Interviewer: The target is a bacterial protein containing a cyanophage baseplate Pam3 plug gp18 domain. Its sequence is: MAKTVYQIPLDAAGQTIQAMIGSVQYQLTVQWRKFSGWVLDIASTDGTALVSGIPLVTGVDLLGQYGYLGIGGSLLMATNADPDAVPTYENLGTTSNLYFVVTS

The starting antibody Fv is: VH: QLQLQESGPGLVKPSETLTLTCTVSGGSISEYMVQWVWIRQPPGKGLEWIGHILSSGYSYYNPSLKSRVTVSVDTSKNQFSLKLNSVAATDTALYYCARDDLLSRDEDSVIWGQGTLVTVSS VL: QSALTQPASVSGSPGQSITISCTGTSSFSLDHKPVSWYQQHPGKAPELMIYKNNKLASGVSDRFSGSKSGNTASLTISGLQAEDEADYYCSSYGKRSGLVFGGGTKLTVL

Folding the sequences together gives this model.
Amino acid sequence: MAKTVYQIPLDAAGQTIQAMIGSVQYQLTVQWRKFSGWVLDIASTDGTALVSGIPLVTGVDLLGQYGYLGIGGSLLMATNADPDAVPTYENLGTTSNLYFVVTS
Amino acid sequence: QLQLQESGPGLVKPSETLTLTCTVSGGSISEYMVQWVWIRQPPGKGLEWIGHILSSGYSYYNPSLKSRVTVSVDTSKNQFSLKLNSVAATDTALYYCARDDLLSRDEDSVIWGQGTLVTVSS
Amino acid sequence: QSALTQPASVSGSPGQSITISCTGTSSFSLDHKPVSWYQQHPGKAPELMIYKNNKLASGVSDRFSGSKSGNTASLTISGLQAEDEADYYCSSYGKRSGLVFGGGTKLTVL
């Protein structure tokens, strides 16, 4: 099984972007929350909410509990920073980056 | 053991396009969560990151070179390539390819090729 | 323009200790970022000396050590030897995990 890695570009700011995940385009909203850190909401392109409040943490598939959405891959945070593996406010889009992995 | 080898012309004329290829052996260019990197070093000067590419074709470039550079991947040949358009004497450098692990910062996270000298001269 | 600042040159006598600094800017901090150090002899590819700020690479003499405090990383070489004469580069990561290199430091052993 081959795995193909895509990067979903983010910056260290609240943002809403359009992103292709697999063959489907989604609206992604990323916000910093004081006690939760960086948080991701996923919506369809018309703004209909699909899932809200996903913490951008390393070490897990961020879509792991949302298989019913049929998104067709894994969503991963990777930080090549220090061993504490939790994105900081400042390092989103530099050393902490969001990736989508498709298995074919 | 994974190895990277640069290949391409040693001499390129000004205003032409430089094309270099990096061949990956002992590993796969589709390796999980790695990026494939081009770096250069002009004579007597420091190391300069040119850009990198993921197995999907997603690439990111040094802003100072972005208008002239394209990096591509060919998974069937286990290779990735650099194109630098409209070269000038200032593009004379040693060019390195590298593999960079996205998940680990251990000592083998970055693996360098051997480097190839490219001279831009009339 | 490099986001990491190194002195252009450093010198020392055999047996001495020297330190090479690597400092980020106000807009690019090394805080919470991994720093690597590379040694480069003339005509050769860079070789990894230190990774993860302070970890010694396999086969590298323990005369080499690294440290980082906030926005400044340091490479220290004790017991200088003639073969330590080389260029030294610090490296870390910038936007989109792009590699960032310092401008390099030429070490001369007198």
């Amino acid at each position: 099984m081959a795995k193909t890695v895509y990067q979903i570009p983010l910056d260290a700011a609240g943002q809403t972007i359009q992103a292709m995940i697999g063959s489907v385009q989604y609206q992604l909203t990323v916000q910093w929350r004081k006690f939760s850190g960086w948080v991701l909401d996923i919506a369809s392109t018309d703004g209909t909410a699909l899932v809200s409040g996903i913490p951008l943490v390393t070490g897990v598939d961020l879509l792991g509990q949302y298989g019913y959405l049929g998104i067709g891959g894994s969503l991963l945070m990777a930080t090549n920073a220090d061993p504490d593996a939790v994105p900081t406010y400042e390092n989103l889009g530099t050393t902490s980056n969001l990736y989508f992995v498709v298995t074919s | 053991q994974l190895q990277l080898q640069e290949s391409g012309p040693g001499l390129v004329k000004p205003s032409e396009t430089l094309t270099l290829t990096c061949t990956v052996s002992g590993g796969s260019i589709s390796e999980y969560m790695v990026q494939w990197v081009w770096i250069r070093q002009p004579p007597g000067k420091g190391l300069e990151w040119i850009g990198h590419i993921l197995s999907s074709g997603y690439s990111y470039y040094n802003p100072s070179l972005k208008s002239r550079v394209t990096v591509s991947v060919d998974t069937s040949k286990n290779q990735f390539s650099l194109k630098l358009n409209s070269v000038a004497a200032t593009d004379t450098a040693l060019y390195y390819c590298a593999r960079d692990d996205l998940l680990s910062r251990d000592e083998d996270s970055v693996i360098w090729g051997q480097g190839t000298l490219v001279t831009v001269s009339s | 323009q490099s986001a990491l600042t190194q002195p252009a040159s450093v010198s020392g006598s055999p047996g001495q200790s020297i330190t090479i600094s690597c400092t980020g800017t106000s807009s690019f901090s090394l805080d919470h970022k991994p720093v690597s150090w590379y040694q480069q002899h003339p005509g050769k590819a860079p070789e990894l000396m230190i990774y993860k700020n302070n970890k010694l690479a396999s086969g590298v003499s323990d005369r080499f050590s690294g440290s980082k405090s906030g926005n400044t990383a340091s490479l220290t070489i004790s017991g200088l030897q003639a073969e330590d004469e080389a260029d030294y580069y610090c490296s870390s990561y910038g936007k989109r995990s792009g590699l960032v290199f310092g401008g390099g430091t030429k070490l001369t052993v007198l």

Where is the site?

Designer: It spans target strands around Val5 and Tyr99 and loops around Asp11, Asp84 and Thr94. Numbering runs sequentially along each chain. All structures and binding effects here are predicted, not measured. Each design modifies the parent, the best one so far.

Interviewer: VH Met33 touches target Val5, Leu76 and Tyr99, and VH Arg105 meets target Asn80. Does swapping both methionine 33 and arginine 105 to tryptophan weaken binding?

Designer: Yes, predicted binding is far weaker, with no reliable pose. Bulk may be responsible, but neither swap is isolated.

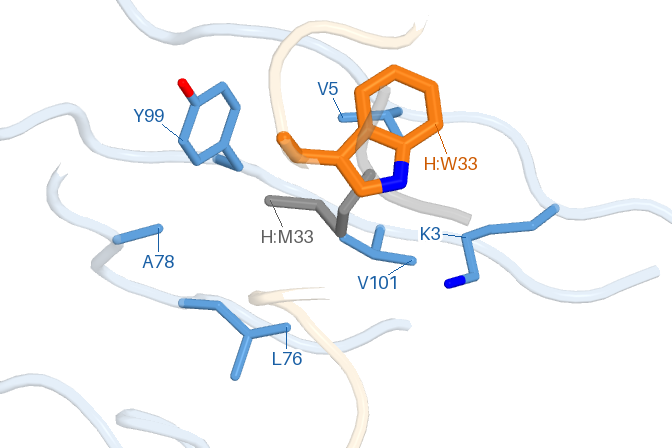
VH methionine 33 to tryptophan near target Val5 and Tyr99, with the old side chain gray, the new orange and the target blue. Throughout, dashed lines are the polar contacts of just the one model drawn; only those that persist from model to model count as bonds in the text.

Interviewer: Should I prioritize VH tyrosine 32 to phenylalanine with VL glycine 94 to alanine? The tyrosine contacts target Lys3 and Val101; the glycine grazes target Thr94 and Thr95.

Designer: No, predicted binding falls sharply and the pose is uncertain. The lost hydroxyl or added methyl could matter.

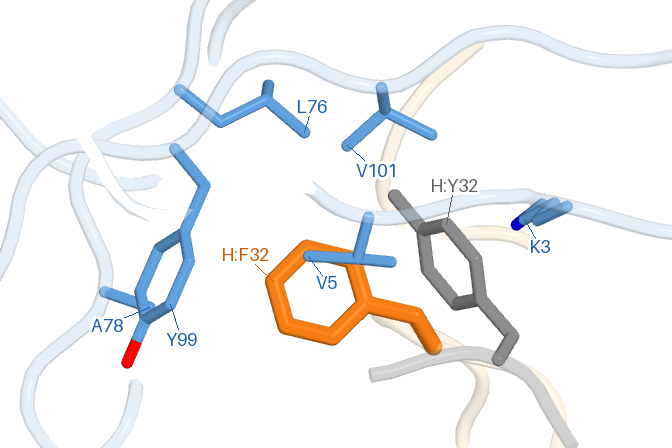
VH tyrosine 32 to phenylalanine near target Lys3 and Val101.

Interviewer: Good or bad: VH methionine 33 to tyrosine, by target Val5, with VH arginine 105 to phenylalanine, by target Asn80?

Designer: Very bad, as modelled, with no convincing placement. Rings may fit poorly at one or both positions.

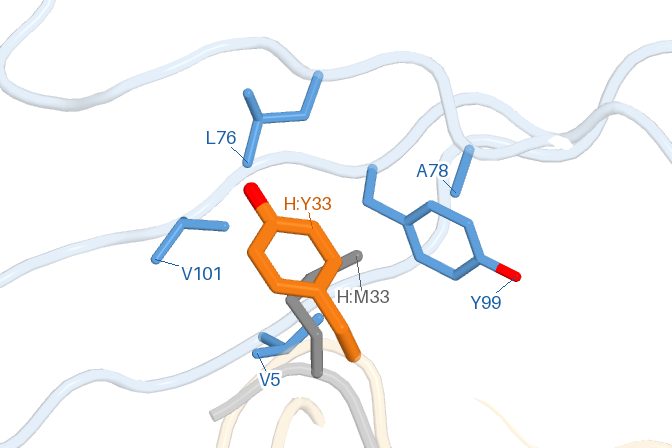
VH methionine 33 to tyrosine, overlaid on the parent's pose near target Val5 and Tyr99.

Interviewer: Imagine VH glutamine 35 to tyrosine with VL serine 97 to glycine. The glutamine lacks steady contacts; the serine hydrogen-bonds to target Asn80, Asn97 and Thr94. How would affinity compare?

Designer: Predicted affinity is higher, so this becomes the parent. VH Tyr35 hydrogen-bonds to target Gln7 and Tyr99 and rests against the latter. VL Gly97 keeps only the backbone bond to target Thr94, and VH Arg105 gains a salt bridge to target Asp84. Tyrosine's reach plausibly helps, though either swap could contribute.

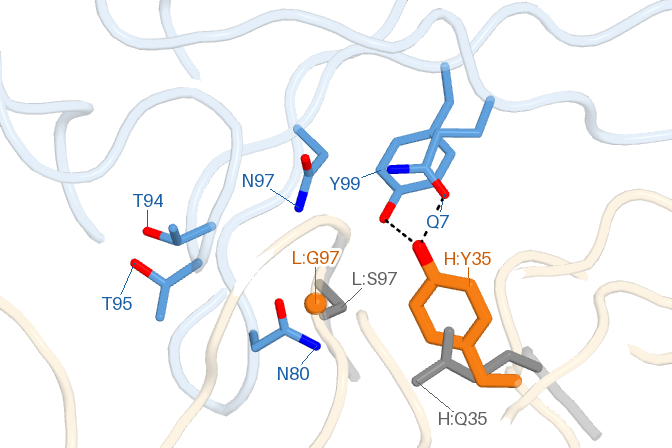
VH glutamine 35 to tyrosine and VL serine 97 to glycine near target Gln7, Thr94 and Tyr99.

Interviewer: Would VH tyrosine 32 to valine with VH serine 104 to tyrosine disrupt binding? Tyr32 now also touches target Val5; Ser104 skims target Ala81 through Pro83.

Designer: Yes, severely in the prediction, leaving no dependable pose. Lost packing or new crowding could explain it.

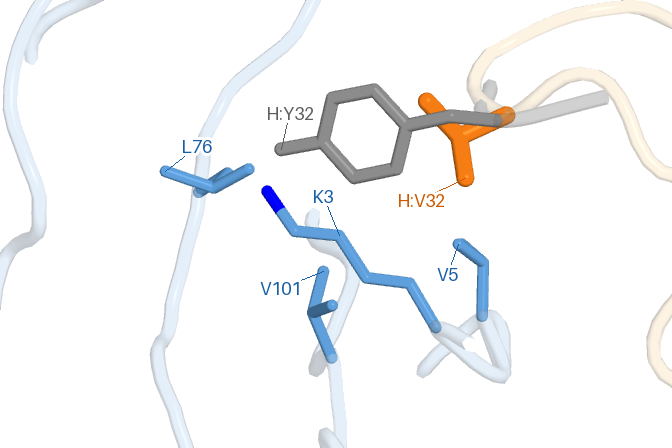
VH tyrosine 32 to valine, overlaid near target Lys3, Val5 and Val101.

Interviewer: Does VH arginine 105 to tryptophan with VL arginine 96 to serine make a weaker binder? They form salt bridges with target Asp84 and Asp11, respectively.

Designer: Yes, it is predicted weaker. The tryptophan contacts target Thr79, and the serine's backbone bonds to target Gln7 and Gly93. That probably cannot replace the lost charge pairs.

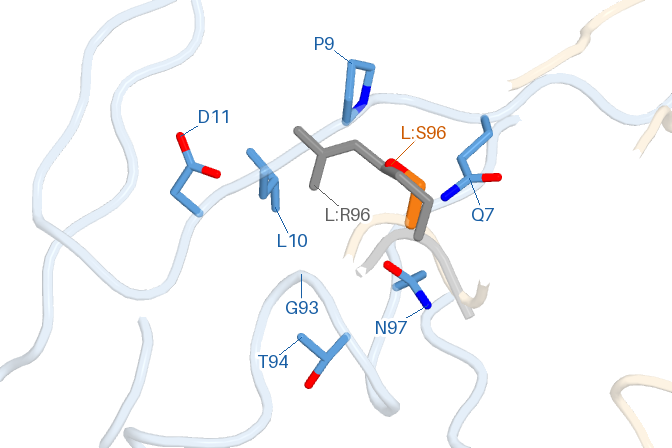
VL arginine 96 to serine near target Gln7, Asp11 and Gly93.

Interviewer: Should I prioritize VL glycine 94 to lysine? The glycine brushes target Gly93 through Thr95.

Designer: No, expected binding drops steeply, with no trustworthy pose. This lone swap suggests the loop needs glycine's smallness or backbone freedom.

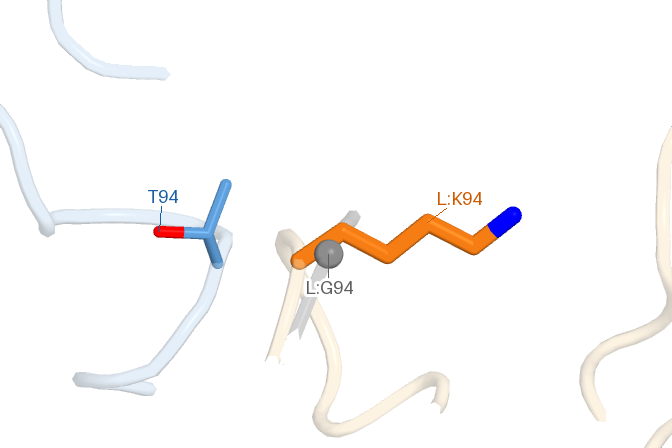
VL glycine 94 to lysine, overlaid near target Thr94.

Interviewer: Good or bad: VH serine 104 to valine with VH arginine 105 to tyrosine? Both adjoin target Pro83.

Designer: Very bad, by prediction, and the pose is unresolved. Tyrosine cannot keep the salt bridge, although valine may also hurt.

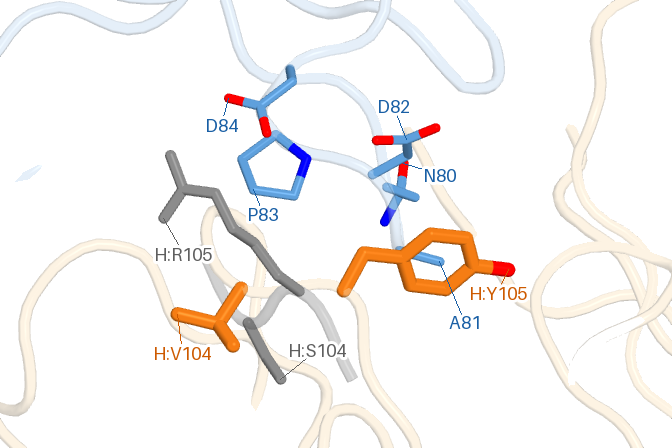
VH serine 104 to valine and arginine 105 to tyrosine, overlaid near target Pro83 and Asp84.

Interviewer: Imagine only VH leucine 102 to tyrosine, where leucine touches target Asn80 and Tyr99. How would affinity compare?

Designer: Computed affinity is far lower, without a credible pose. The space probably suits leucine better than a longer, rigid ring.

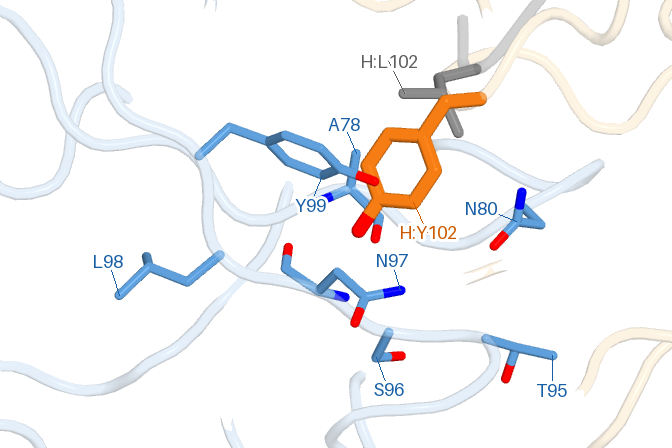
VH leucine 102 to tyrosine, overlaid near target Asn80 and Tyr99.

Interviewer: Would VH arginine 105 to tyrosine with VL glycine 94 to arginine disrupt binding? The old residues meet target Asp84 and graze target Thr94, respectively.

Designer: Yes, modelled binding suffers greatly and placement is uncertain. Losing the salt bridge and the glycine could both cost.

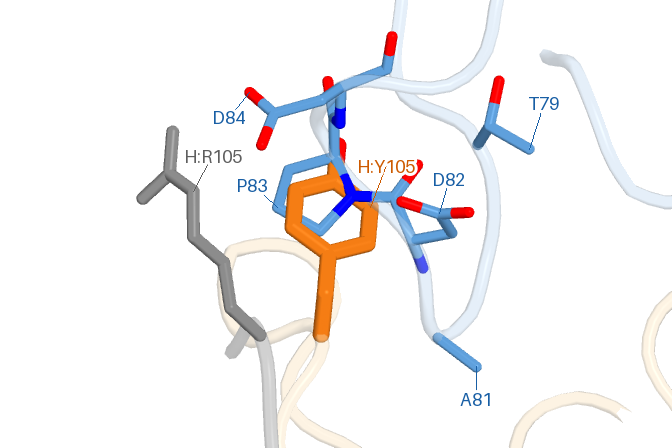
VH arginine 105 to tyrosine, overlaid near target Pro83 and Asp84.

Interviewer: Does VH serine 30 to isoleucine weaken binding? The serine has no lasting target contact.

Designer: Yes, predicted binding weakens. Isoleucine makes none either, while VL Lys52 loses its salt bridge to target Asp82 and VL Arg96 loses a bond to target Gly93. Local contacts don't explain this.

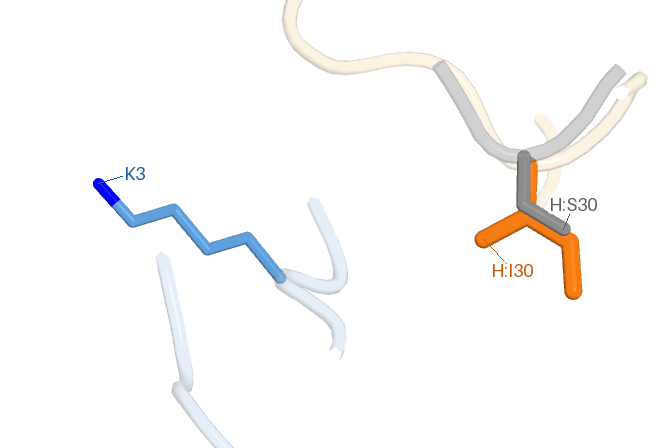
VH serine 30 to isoleucine near target Lys3.

Interviewer: Should I prioritize VH tyrosine 32 to phenylalanine alone? The tyrosine lies against target Lys3, Val5 and Val101.

Designer: No, computed binding falls sharply, with no settled pose. The hydroxyl apparently matters, though the packing contacts don't reveal why.

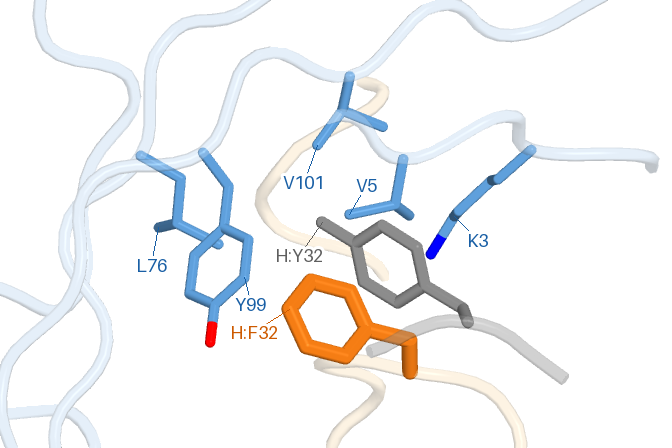
VH tyrosine 32 to phenylalanine near target Lys3, Val5 and Val101.

Interviewer: Good or bad: VH serine 55 to asparagine? In this parent, the serine makes no steady contact.

Designer: Good, as predicted, and it becomes the parent. Asparagine hydrogen-bonds to the backbone of target Lys3 and Val5. Its longer amide side chain probably reaches the strand more easily.

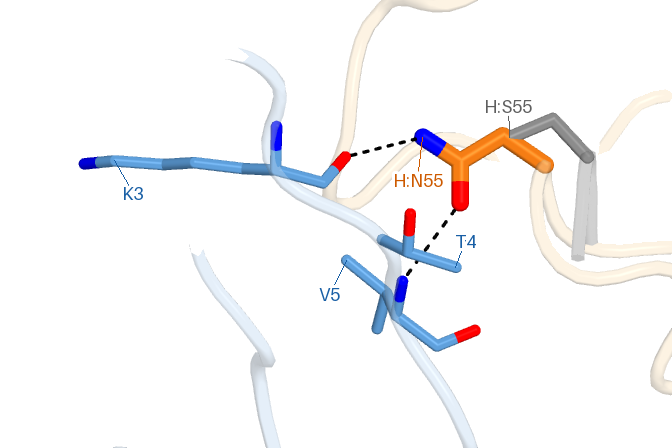
VH serine 55 to asparagine near target Lys3 and Val5.

Interviewer: Imagine VH tyrosine 58 to histidine with VL histidine 32 to tyrosine. The former residue touches target Gln7, the latter target Thr88 and Asn91. How would affinity compare?

Designer: Expected affinity is lower. VH His58 bonds to target Gln7's backbone and VL Tyr32 meets target Glu90, but VL Pro34 and Lys52 lose packing against target Thr95 and Asp82. Those losses may outweigh the gains.

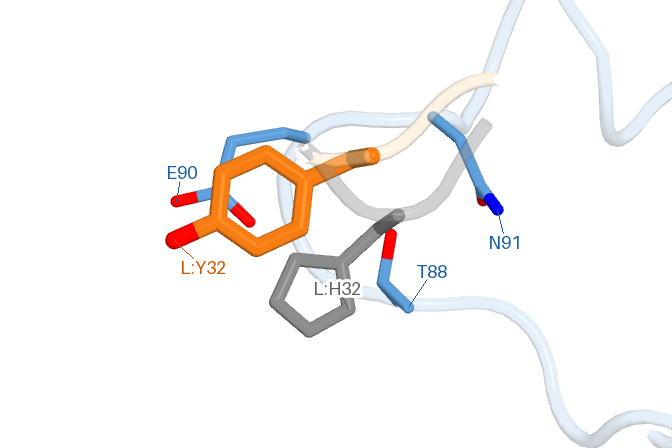
VL histidine 32 to tyrosine near target Thr88, Glu90 and Asn91.

Interviewer: Would VL lysine 33 to phenylalanine with VL glycine 98 to alanine disrupt binding? The lysine contacts target Thr94 and Thr95; the glycine has no steady partner.

Designer: No, predicted binding improves, making this the parent. Phenylalanine keeps both threonine contacts and adds target Asn91, though VL His32 loses its bond there. The ring may cover this loop better, while alanine, still off the target, could help indirectly.

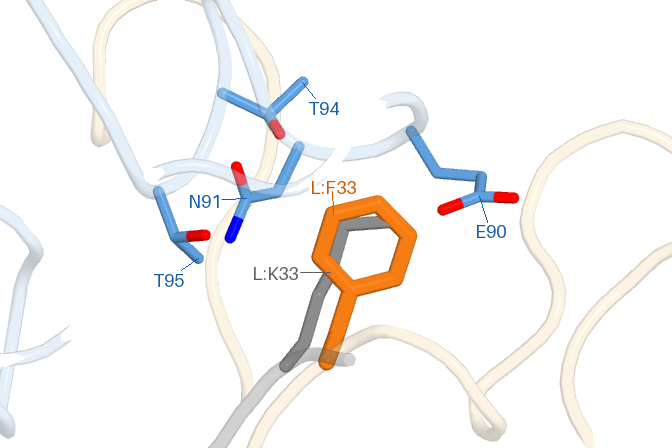
VL lysine 33 to phenylalanine near target Asn91, Thr94 and Thr95.

Interviewer: Does returning VH asparagine 55 to serine weaken binding? The asparagine bonds to target Lys3 and Val5.

Designer: Yes, it is predicted far weaker. Serine holds neither backbone contact, supporting the idea that reach matters.

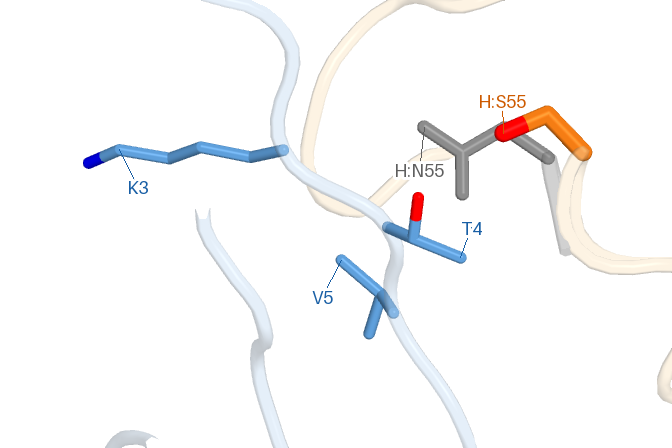
VH asparagine 55 to serine near target Lys3 and Val5.

Interviewer: Should I prioritize VH tyrosine 35 to arginine with VH asparagine 55 to serine? The tyrosine bonds to target Gln7 and Tyr99, the asparagine to that same backbone.

Designer: No, modelled binding falls steeply, with no reliable pose. Serine alone is already costly, so arginine's share is unclear.

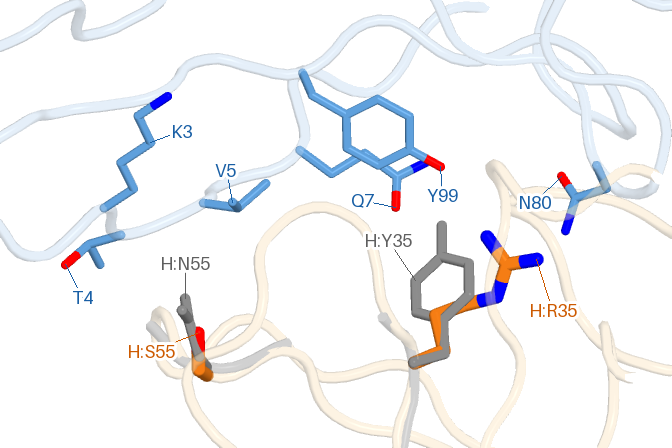
VH tyrosine 35 to arginine and asparagine 55 to serine, overlaid near target Val5, Gln7 and Tyr99.

Interviewer: Which design is best overall?

Designer: The one carrying VH Tyr35 and Asn55 with VL Phe33, Gly97 and Ala98. It is predicted to bind far better than the start, with a confidently modelled interface: VH: QLQLQESGPGLVKPSETLTLTCTVSGGSISEYMVYWVWIRQPPGKGLEWIGHILNSGYSYYNPSLKSRVTVSVDTSKNQFSLKLNSVAATDTALYYCARDDLLSRDEDSVIWGQGTLVTVSS VL: QSALTQPASVSGSPGQSITISCTGTSSFSLDHFPVSWYQQHPGKAPELMIYKNNKLASGVSDRFSGSKSGNTASLTISGLQAEDEADYYCSSYGKRGALVFGGGTKLTVL

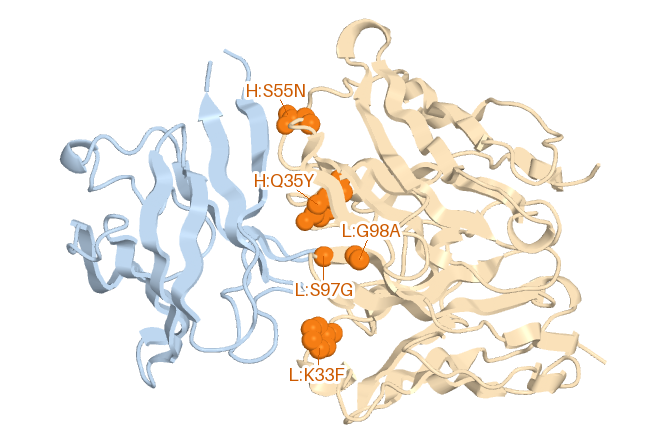
The final complex, target pale blue and binder pale orange, with changed side chains as orange spheres.

Interviewer: What does this target want from a binder?

Designer: Along the target's strands, the predictions favor VH Tyr32, hydroxyl included, and nonaromatic hydrophobic side chains at VH Met33 and Leu102 around target Val5 and Tyr99. They also favor hydrogen bonds from the amide of VH Asn55 and the hydroxyl of VH Tyr35.

At the target's loops, they favor positive VH Arg105 and VL Arg96 opposite target Asp84 and Asp11, a ring at VL 33, and glycine at VL 94. The evidence for VH 33, 35 and 105 and VL 33 and 96 comes from paired swaps, so it is less certain. The predictions argue against rings at VH 33, 102 or 105, giving up the salt bridges, shortening VH Asn55, or adding a side chain at VL 94.